Mutating a Minibinder Against an LLM Class Flavin-Dependent Oxidoreductase

The target is an LLM class flavin-dependent oxidoreductase from an unclassified Dietzia.

Target sequence: TEAPTARIDKPQVMAGINVIVADTDEEAQREFTTLQQMFLDLRAGRRRKIQPPVDPAQFAGSSPGMLEISAVGSPETVKAQLDEFVERTGADELITVTYAFDPAVRNRSIELLAELWF

Starting binder sequence: HRPRIYAMTVEFLDVDEDEVDAAHRLEAVFIQEGALVRTGPNDIDATLVLPDGDGTVTYRVHATLERLEP

The two are predicted to dock like this:
């Protein structure tokens, strides 16, 4: 028989995801544009400081690639997105990154994230 | 069981004001390029290599995890 492996911890799946939670989907999508702008700047070779939010319509139909691993919206929307992400990845730990122009928006997003998760 | 969930704060090592935009690019590449390597209960280190013209630039990153609670 094989040797017992009880008490050897299994490898933990750690998955990272960009998260922006706001009171509404519309507000969250607006705040998300800061990261969308940074990604466009990266592809264009432009060097700019972090940019304030802009009208999300500027990114309609865009497929950002690396930004596909993002959960953005109201608490209800983000919870559904995170549940799907966990199912897809099998994550044991979720490592979230919140990129927001305004630190207050980042703090609020993290507060809402804790509320929606627990 | 629901996964443990963390908020990550990223600190770039040895960057000056002129490199702030490059540091912001690191978070955009975070999921795709870098494997997360946990170095302590609440710490992650990464070395990220990004394109820079015909060559590359390397950033050392220290990230701190805050476990979220009710």
């Amino acid at each position: 028989t094989e040797a017992p492996t009880a008490r050897i911890d299994k490898p933990q799946v750690m998955a990272g995801i960009n998260v922006i939670v706001a009171d509404t989907d519309e507000e969250a999508q607006r705040e998300f544009t800061t990261l969308q702008q940074m990604f466009l700047d990266l592809r264009a070779g432009r060097r700019r400081k972090i940019q304030p939010p802009v009208d999300p319509a500027q990114f309609a139909g865009s497929s950002p690639g690396m930004l596909e691993i993002s959960a953005v919206g109201s608490p209800e929307t983000v919870k559904a997105q995170l549940d799907e992400f966990v199912e897809r990845t099998g994550a044991d730990e979720l490592i979230t990154v919140t990129y927001a122009f305004d630190p207050a928006v980042r703090n609020r997003s993290i507060e809402l994230l804790a509320e929606l998760w627990f | 069981h629901r996964p443990r969930i963390y908020a990550m704060t990223v600190e770039f090592l040895d960057v000056d004001e002129d490199e702030v935009d490059a540091a912001h690019r690191l978070e955009a590449v975070f999921i795709q390029e870098g494997a997360l390597v946990r170095t302590g209960p609440n710490d992650i280190d990464a070395t990220l290599v990004l394109p820079d013209g015909d060559g590359t630039v390397t950033y050392r990153v220290h990230a701190t995890l805050e476990r979220l609670e009710p």

All structures and binding effects described here are predicted by computation, not measured.

With the binder mutations E17P and V29T, predicted binding comes out about equal to that of the starting design, which remains the current lead. Position 17 makes no steady contact either way. Helix residue 29 trades target Met66 for Val97 and Tyr99 while its neighbors lose some packing, so gains and losses may cancel.

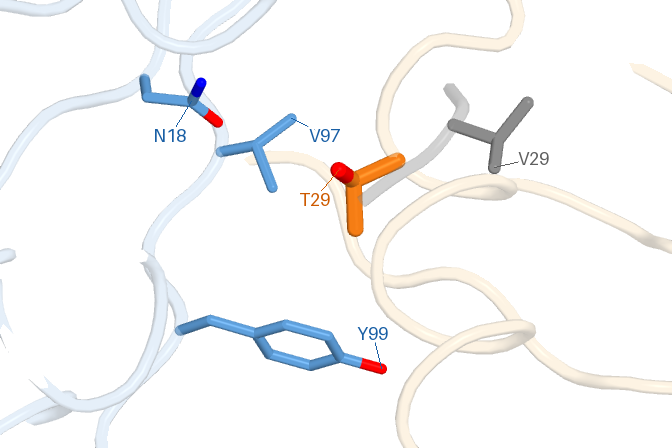
V29T near target Asn18, Val97 and Tyr99, with the old binder overlaid on the new pose, the old side chain gray, the new orange and target residues blue. Dashes in these pictures mark polar contacts in a single prediction; some don't hold up in repeat predictions, and the text doesn't count them.

The next variant, R25W with E27H, appears in the model to leave binding unaffected. Binder Arg25 lies against target Leu42 and Arg47, whereas Trp25 only grazes Tyr99, and His27 gives up Glu27's packing on target Val97 and Tyr99. Relief of repulsion between the arginines may offset these losses.

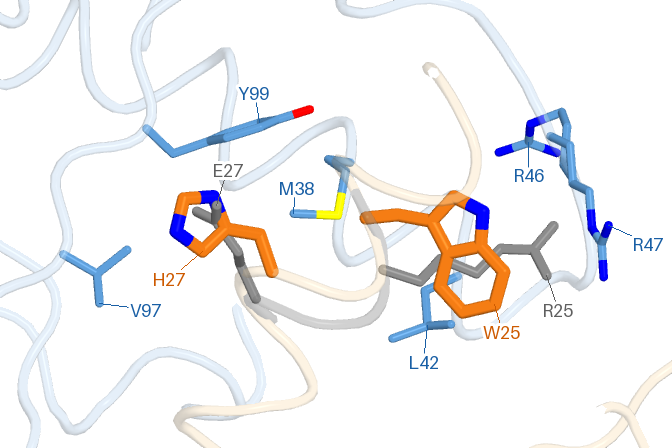
R25W and E27H with target Leu42, Arg47, Val97 and Tyr99.

The I5F and A22Q variant, modeled with the target, is seemingly a weaker binder. On the binder's first strand, Phe5 keeps most of Ile5's hydrophobic partners but exchanges target Phe118 for Leu82. Nearby binder Pro3 and Ala7 lose contacts, suggesting that the ring crowds the strand. Position 22 only brushes target Arg47 either way.

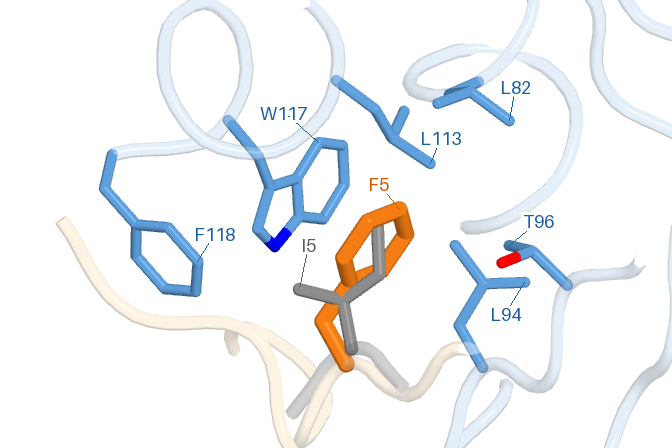
I5F among target Leu82, Leu94, Trp117 and Phe118.

With P3R and D21N, computed binding is about level with the current lead. Arg3 covers less of the target than Pro3 but adds a hydrogen bond to the backbone of target Ala91, while Asn21 loses Asp21's hold on target Lys49. Neither original side chain seems essential.

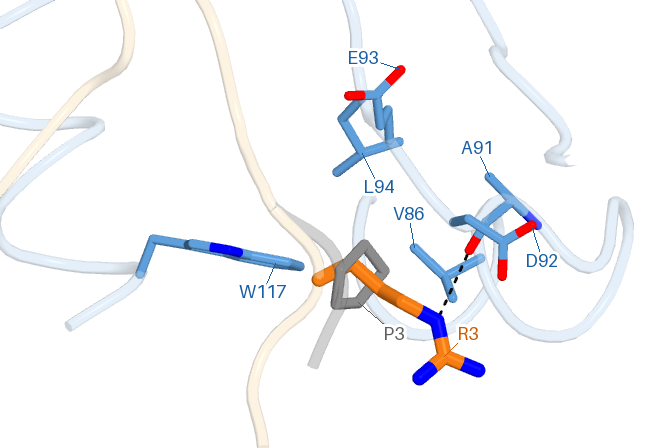
P3R beside target Val86, Ala91, Asp92 and Trp117.

Modeled together, R25D and A28P appear to enhance binding. Where Ala28 scarcely reaches the target, Pro28 nestles against Leu35, Met38, Val97 and Tyr99, and its backbone hydrogen-bonds to target Asn18. The compact nonpolar ring plausibly fills this hydrophobic patch. Asp25 touches only lightly but replaces a positive charge near target Arg47, Arg48 and Lys49. Either mutation may contribute, and both enter the current lead.

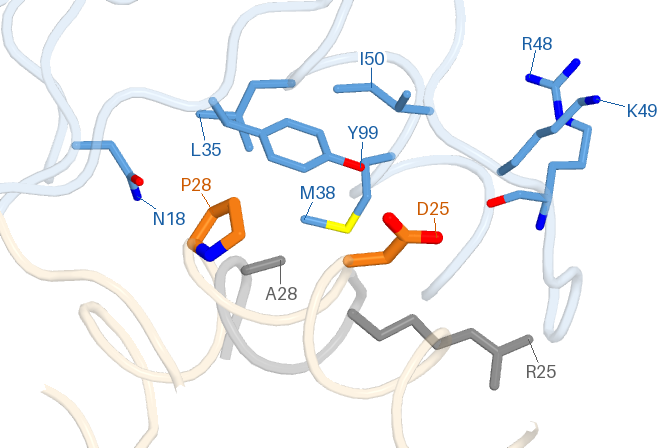
A28P and R25D with target Asn18, Leu35, Met38, Lys49 and Tyr99.

The M8P and L26Y variant is predicted to bind more weakly. Pro8 retains Met8's packing on target Ile95 and Val97 but, lacking an amide hydrogen, loses the backbone bond to Thr96. Binder Leu26 merely skims target Leu42, whereas Tyr26 reaches Met38 and Arg47 as other helix contacts lapse. Either change could be costly.

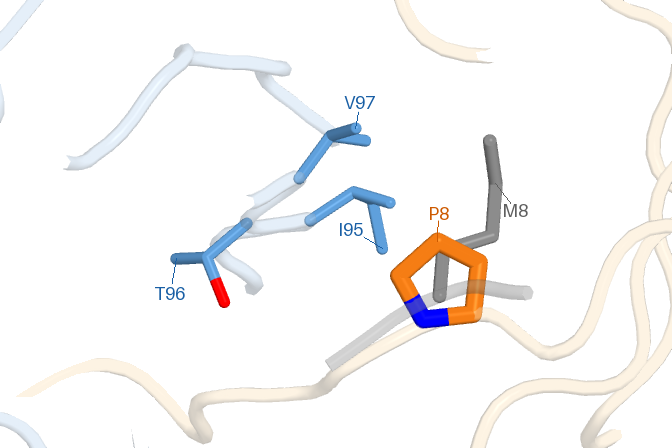
M8P against target Ile95, Thr96 and Val97.

With E33F and A46G, expected binding comes out about the same as for the current lead. Phe33 rests on target Met66 just as Glu33 does, and binder position 46 has no steady contact, so the new ring seems to add little.

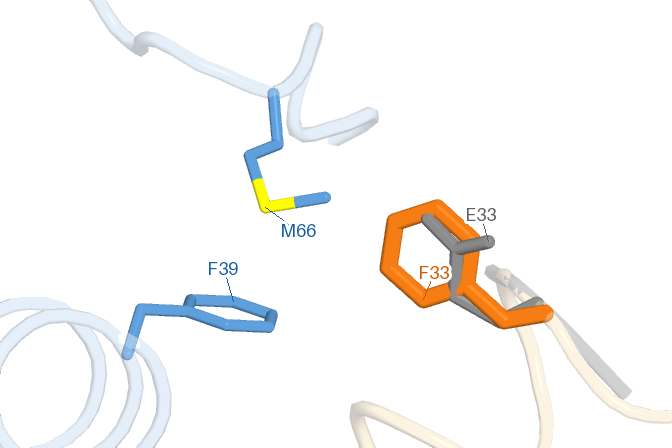
E33F near target Phe39 and Met66.

Pairing L26Y with E33F appears to impair modeled binding. Tyr26 settles on target Met38 and Tyr99, Phe33 leaves target Met66, and the binder shifts. Binder Pro28 and Val29 lose hydrophobic contacts, which suggests that the tyrosine fits at its neighbors' expense.

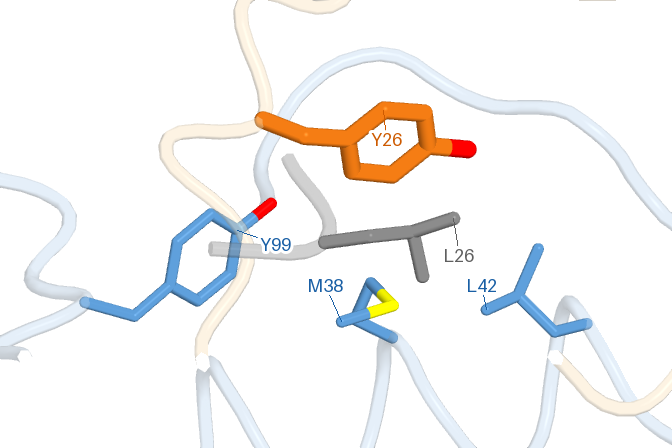
L26Y with target Met38, Leu42 and Tyr99, the old binder overlaid on the new pose.

The M8P and V37R variant is, by prediction, a weaker binder. Position 37 has no steady target contact before or after, while Pro8 again forfeits the bond to target Thr96. Interrupted strand pairing is the likelier cause.

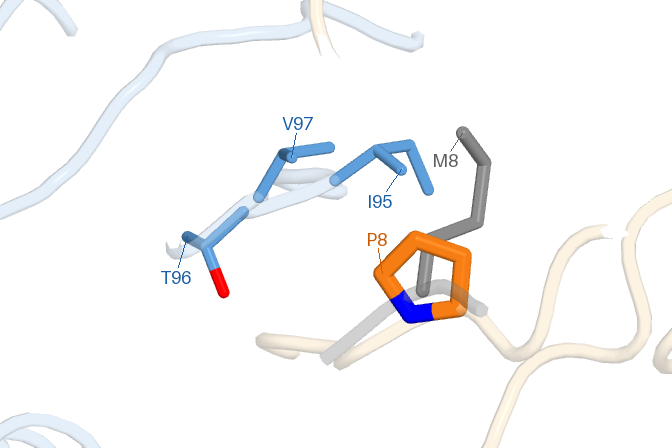
M8P alongside target Ile95, Thr96 and Val97.

With A7L and M8P, predicted binding roughly matches the current lead. The bond to target Thr96 is still missing at position 8, but Leu7 packs against target Ile110, which Ala7 hardly reaches. The added hydrophobic contact may compensate for the proline.

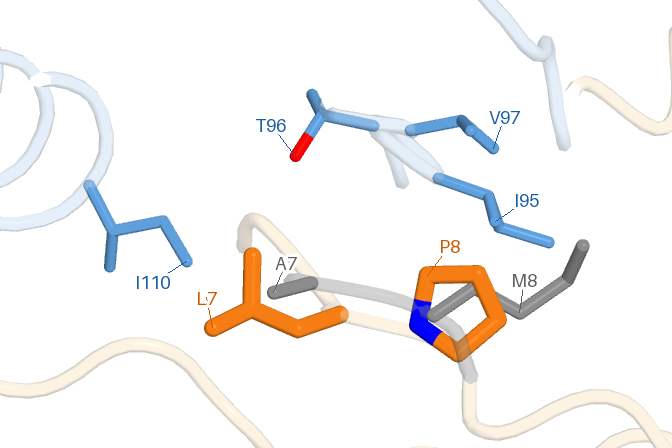
M8P and A7L with target Ile95, Thr96, Val97 and Ile110.

When A7L is modeled with T56P, the pair appears to strengthen binding. Leu7 again meets target Ile110, now with Met8's backbone bond intact, and binder Leu50 gains target Leu42. Position 56 makes no steady contact, so the leucine offers the simpler explanation, although an indirect effect of Pro56 is possible. Both mutations join the current lead.

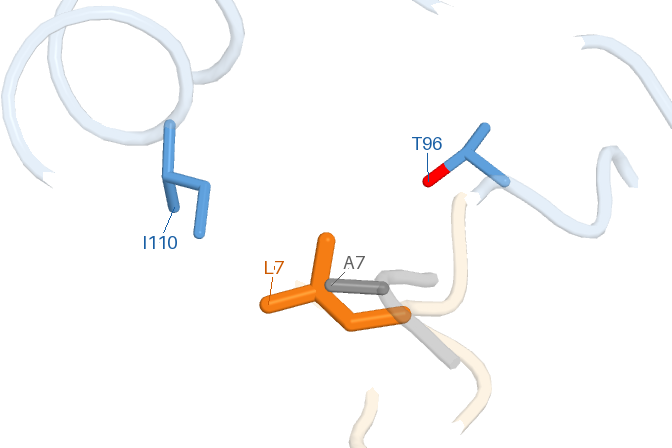
A7L beside target Thr96 and Ile110.

The L26Y and G34A variant, modeled in the complex, is seemingly a far weaker binder. Tyr26 gains packing on target Met38, Leu42 and Arg47, but binder Pro28 and Ile31 lose target Asn18. Ala34, like Gly34, has no steady contact, though replacing a flexible glycine could strain the loop.

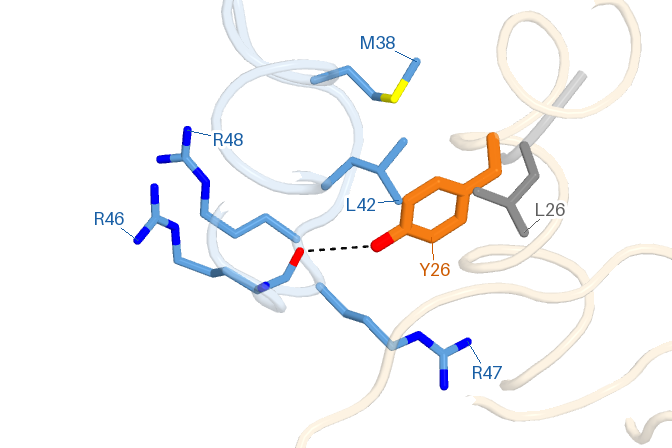
L26Y among target Met38, Leu42, Arg46 and Arg47.

With A23L and E33F, computed binding comes out far weaker. In the current lead, Glu33 forms a salt bridge with target Arg43, which uncharged Phe33 cannot replace, and binder Pro28 also loses its bond to target Asn18. Position 23 does not engage the target, so contacts leave its share unexplained.

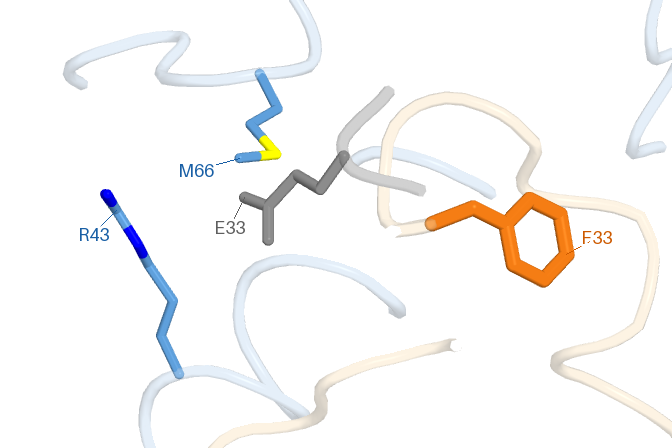
E33F with target Arg43 and Met66.

The combination of E11R and L26Y appears to reduce predicted binding. Position 11 has no steady contact, and Tyr26, like Leu26, only grazes the target. These direct contacts explain little, although the bond from binder Pro28 to target Asn18 again disappears.

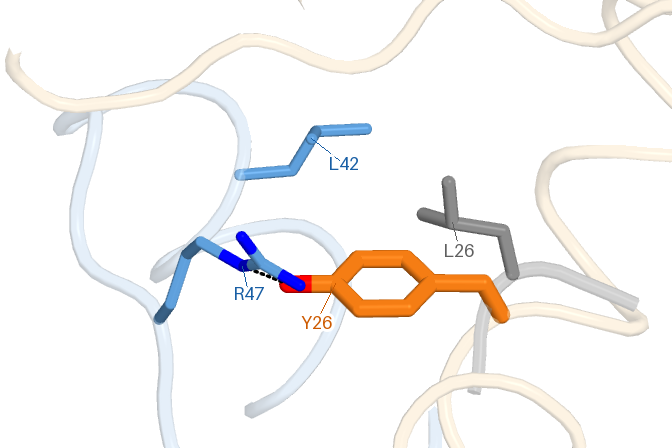
L26Y near target Leu42 and Arg47.

The L26Y and I44L variant is expected to bind less well. Leu44 preserves Ile44's contact with target Met14, while Tyr26 presses on target Met38 and Leu42, and binder Pro28 and Ile31 let go of target Asn18. Tyr26 has now fared poorly with several partners, suggesting that its bulk disturbs the seating of the helix.

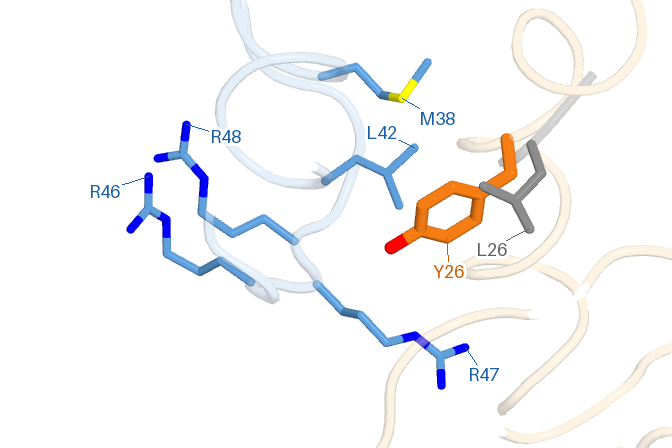
L26Y beside target Met38, Leu42 and Arg47.

With V15A and E33F, modeled binding falls below that of the current lead. Position 15 makes no steady contact. Phe33 finds target Phe39 and Met66, but this packing apparently fails to repay the lost salt bridge to target Arg43 and the lost contacts of binder Pro28 and Ile31 with target Asn18.

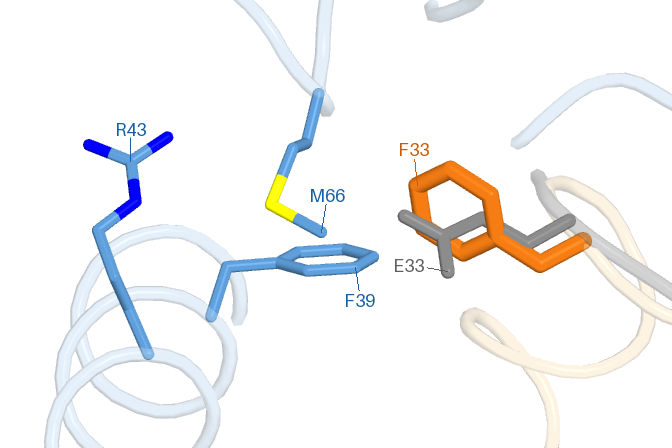
E33F among target Phe39, Arg43 and Met66.

Modeled together, L26E and I31F appear to impair binding severely. Glu26 loses Leu26's light touch on the target. Phe31 keeps most of Ile31's partners, including target Ile95 and Val97, but the binder moves and Pro28 parts from target Asn18 and Leu35. The larger ring may displace the helix, though the new charge could also matter.

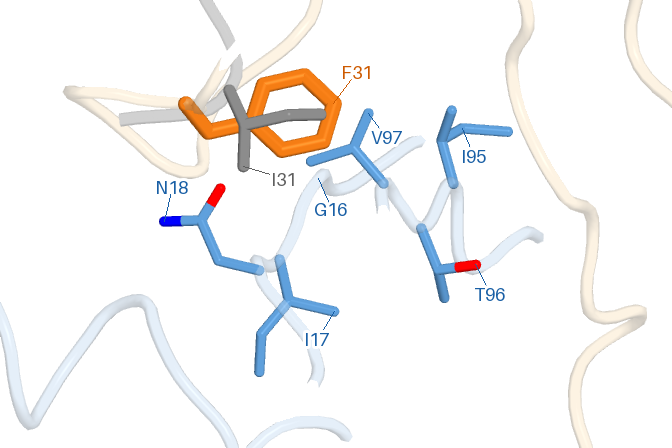
I31F against target Gly16, Ile17, Asn18, Ile95 and Val97.

The I5E and P28M variant is predicted to be a much weaker binder. No reliable bound arrangement emerges, so its contacts are unknown. Plausibly, a charge is unwelcome where Ile5 meets target Leu94, Leu113 and Trp117, and methionine is too long for Pro28's site.

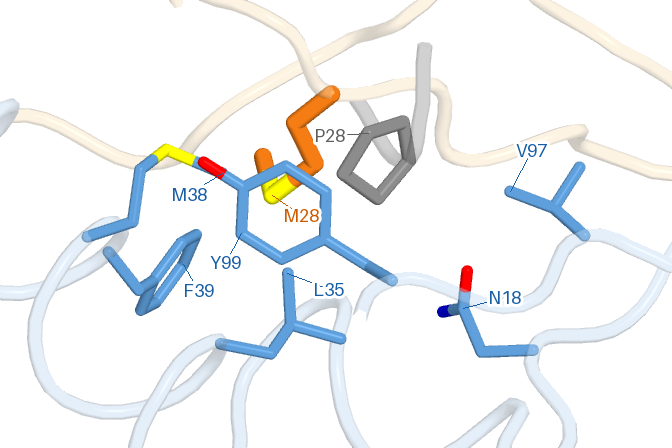
P28M with target Asn18, Leu35, Met38, Val97 and Tyr99.

With R4Y and P28N, predicted binding comes out far weaker. Tyr4 keeps the backbone pairing but loses Arg4's salt bridge to target Glu93. Polar Asn28 retains target Val97 and Tyr99 but gives up Asn18, Leu35 and Met38. Both losses may contribute.

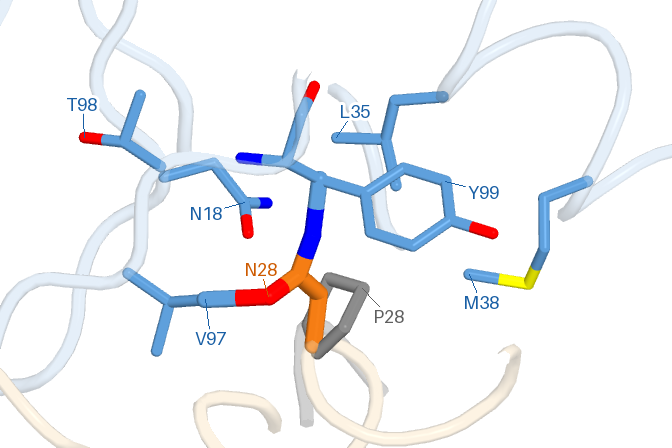
P28N near target Asn18, Leu35, Met38, Val97 and Tyr99.

The best design overall carries A7L, R25D, A28P and T56P. It is predicted to bind far better than the starting design, and its interface is modeled with confidence.

Final binder sequence: HRPRIYLMTVEFLDVDEDEVDAAHDLEPVFIQEGALVRTGPNDIDATLVLPDGDGPVTYRVHATLERLEP

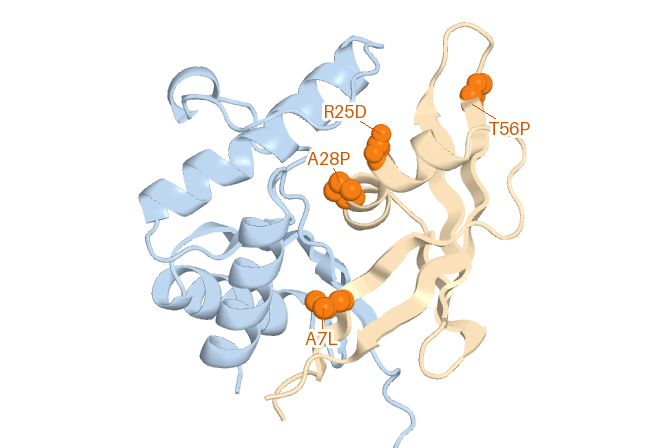
The final complex, with the target pale blue, the binder pale orange and side chains that differ from the start as orange spheres.

The predictions favor a binder whose first strand pairs, backbone to backbone, with target Asp92, Leu94 and Thr96. Aliphatic side chains line this strand: Ile5 against target Leu94, Leu113 and Trp117, Leu7 against Ile110, and Met8 against Ile95 and Val97. Binder Arg4 and Arg38 supply positive charge for target Glu93.

On the binder's helix, the predictions favor compact nonpolar residues, with Pro28 on target Leu35, Met38, Val97 and Tyr99, Val29 on Phe39 and Leu42, and Ile31 on Ile95 and Val97. They also favor keeping Pro28's backbone bond to target Asn18, with acidic Glu33 opposite target Arg43 and Asp25 in place of arginine.

Because the mutations come in pairs, what to avoid is an inference: aromatic bulk at binder positions 5, 26 and 31, charge at 5, proline at 8 without compensating packing, longer or polar replacements for Pro28, and loss of the salt bridges at 4 and 33. Extra packing seems to help only when the strand and helix stay seated.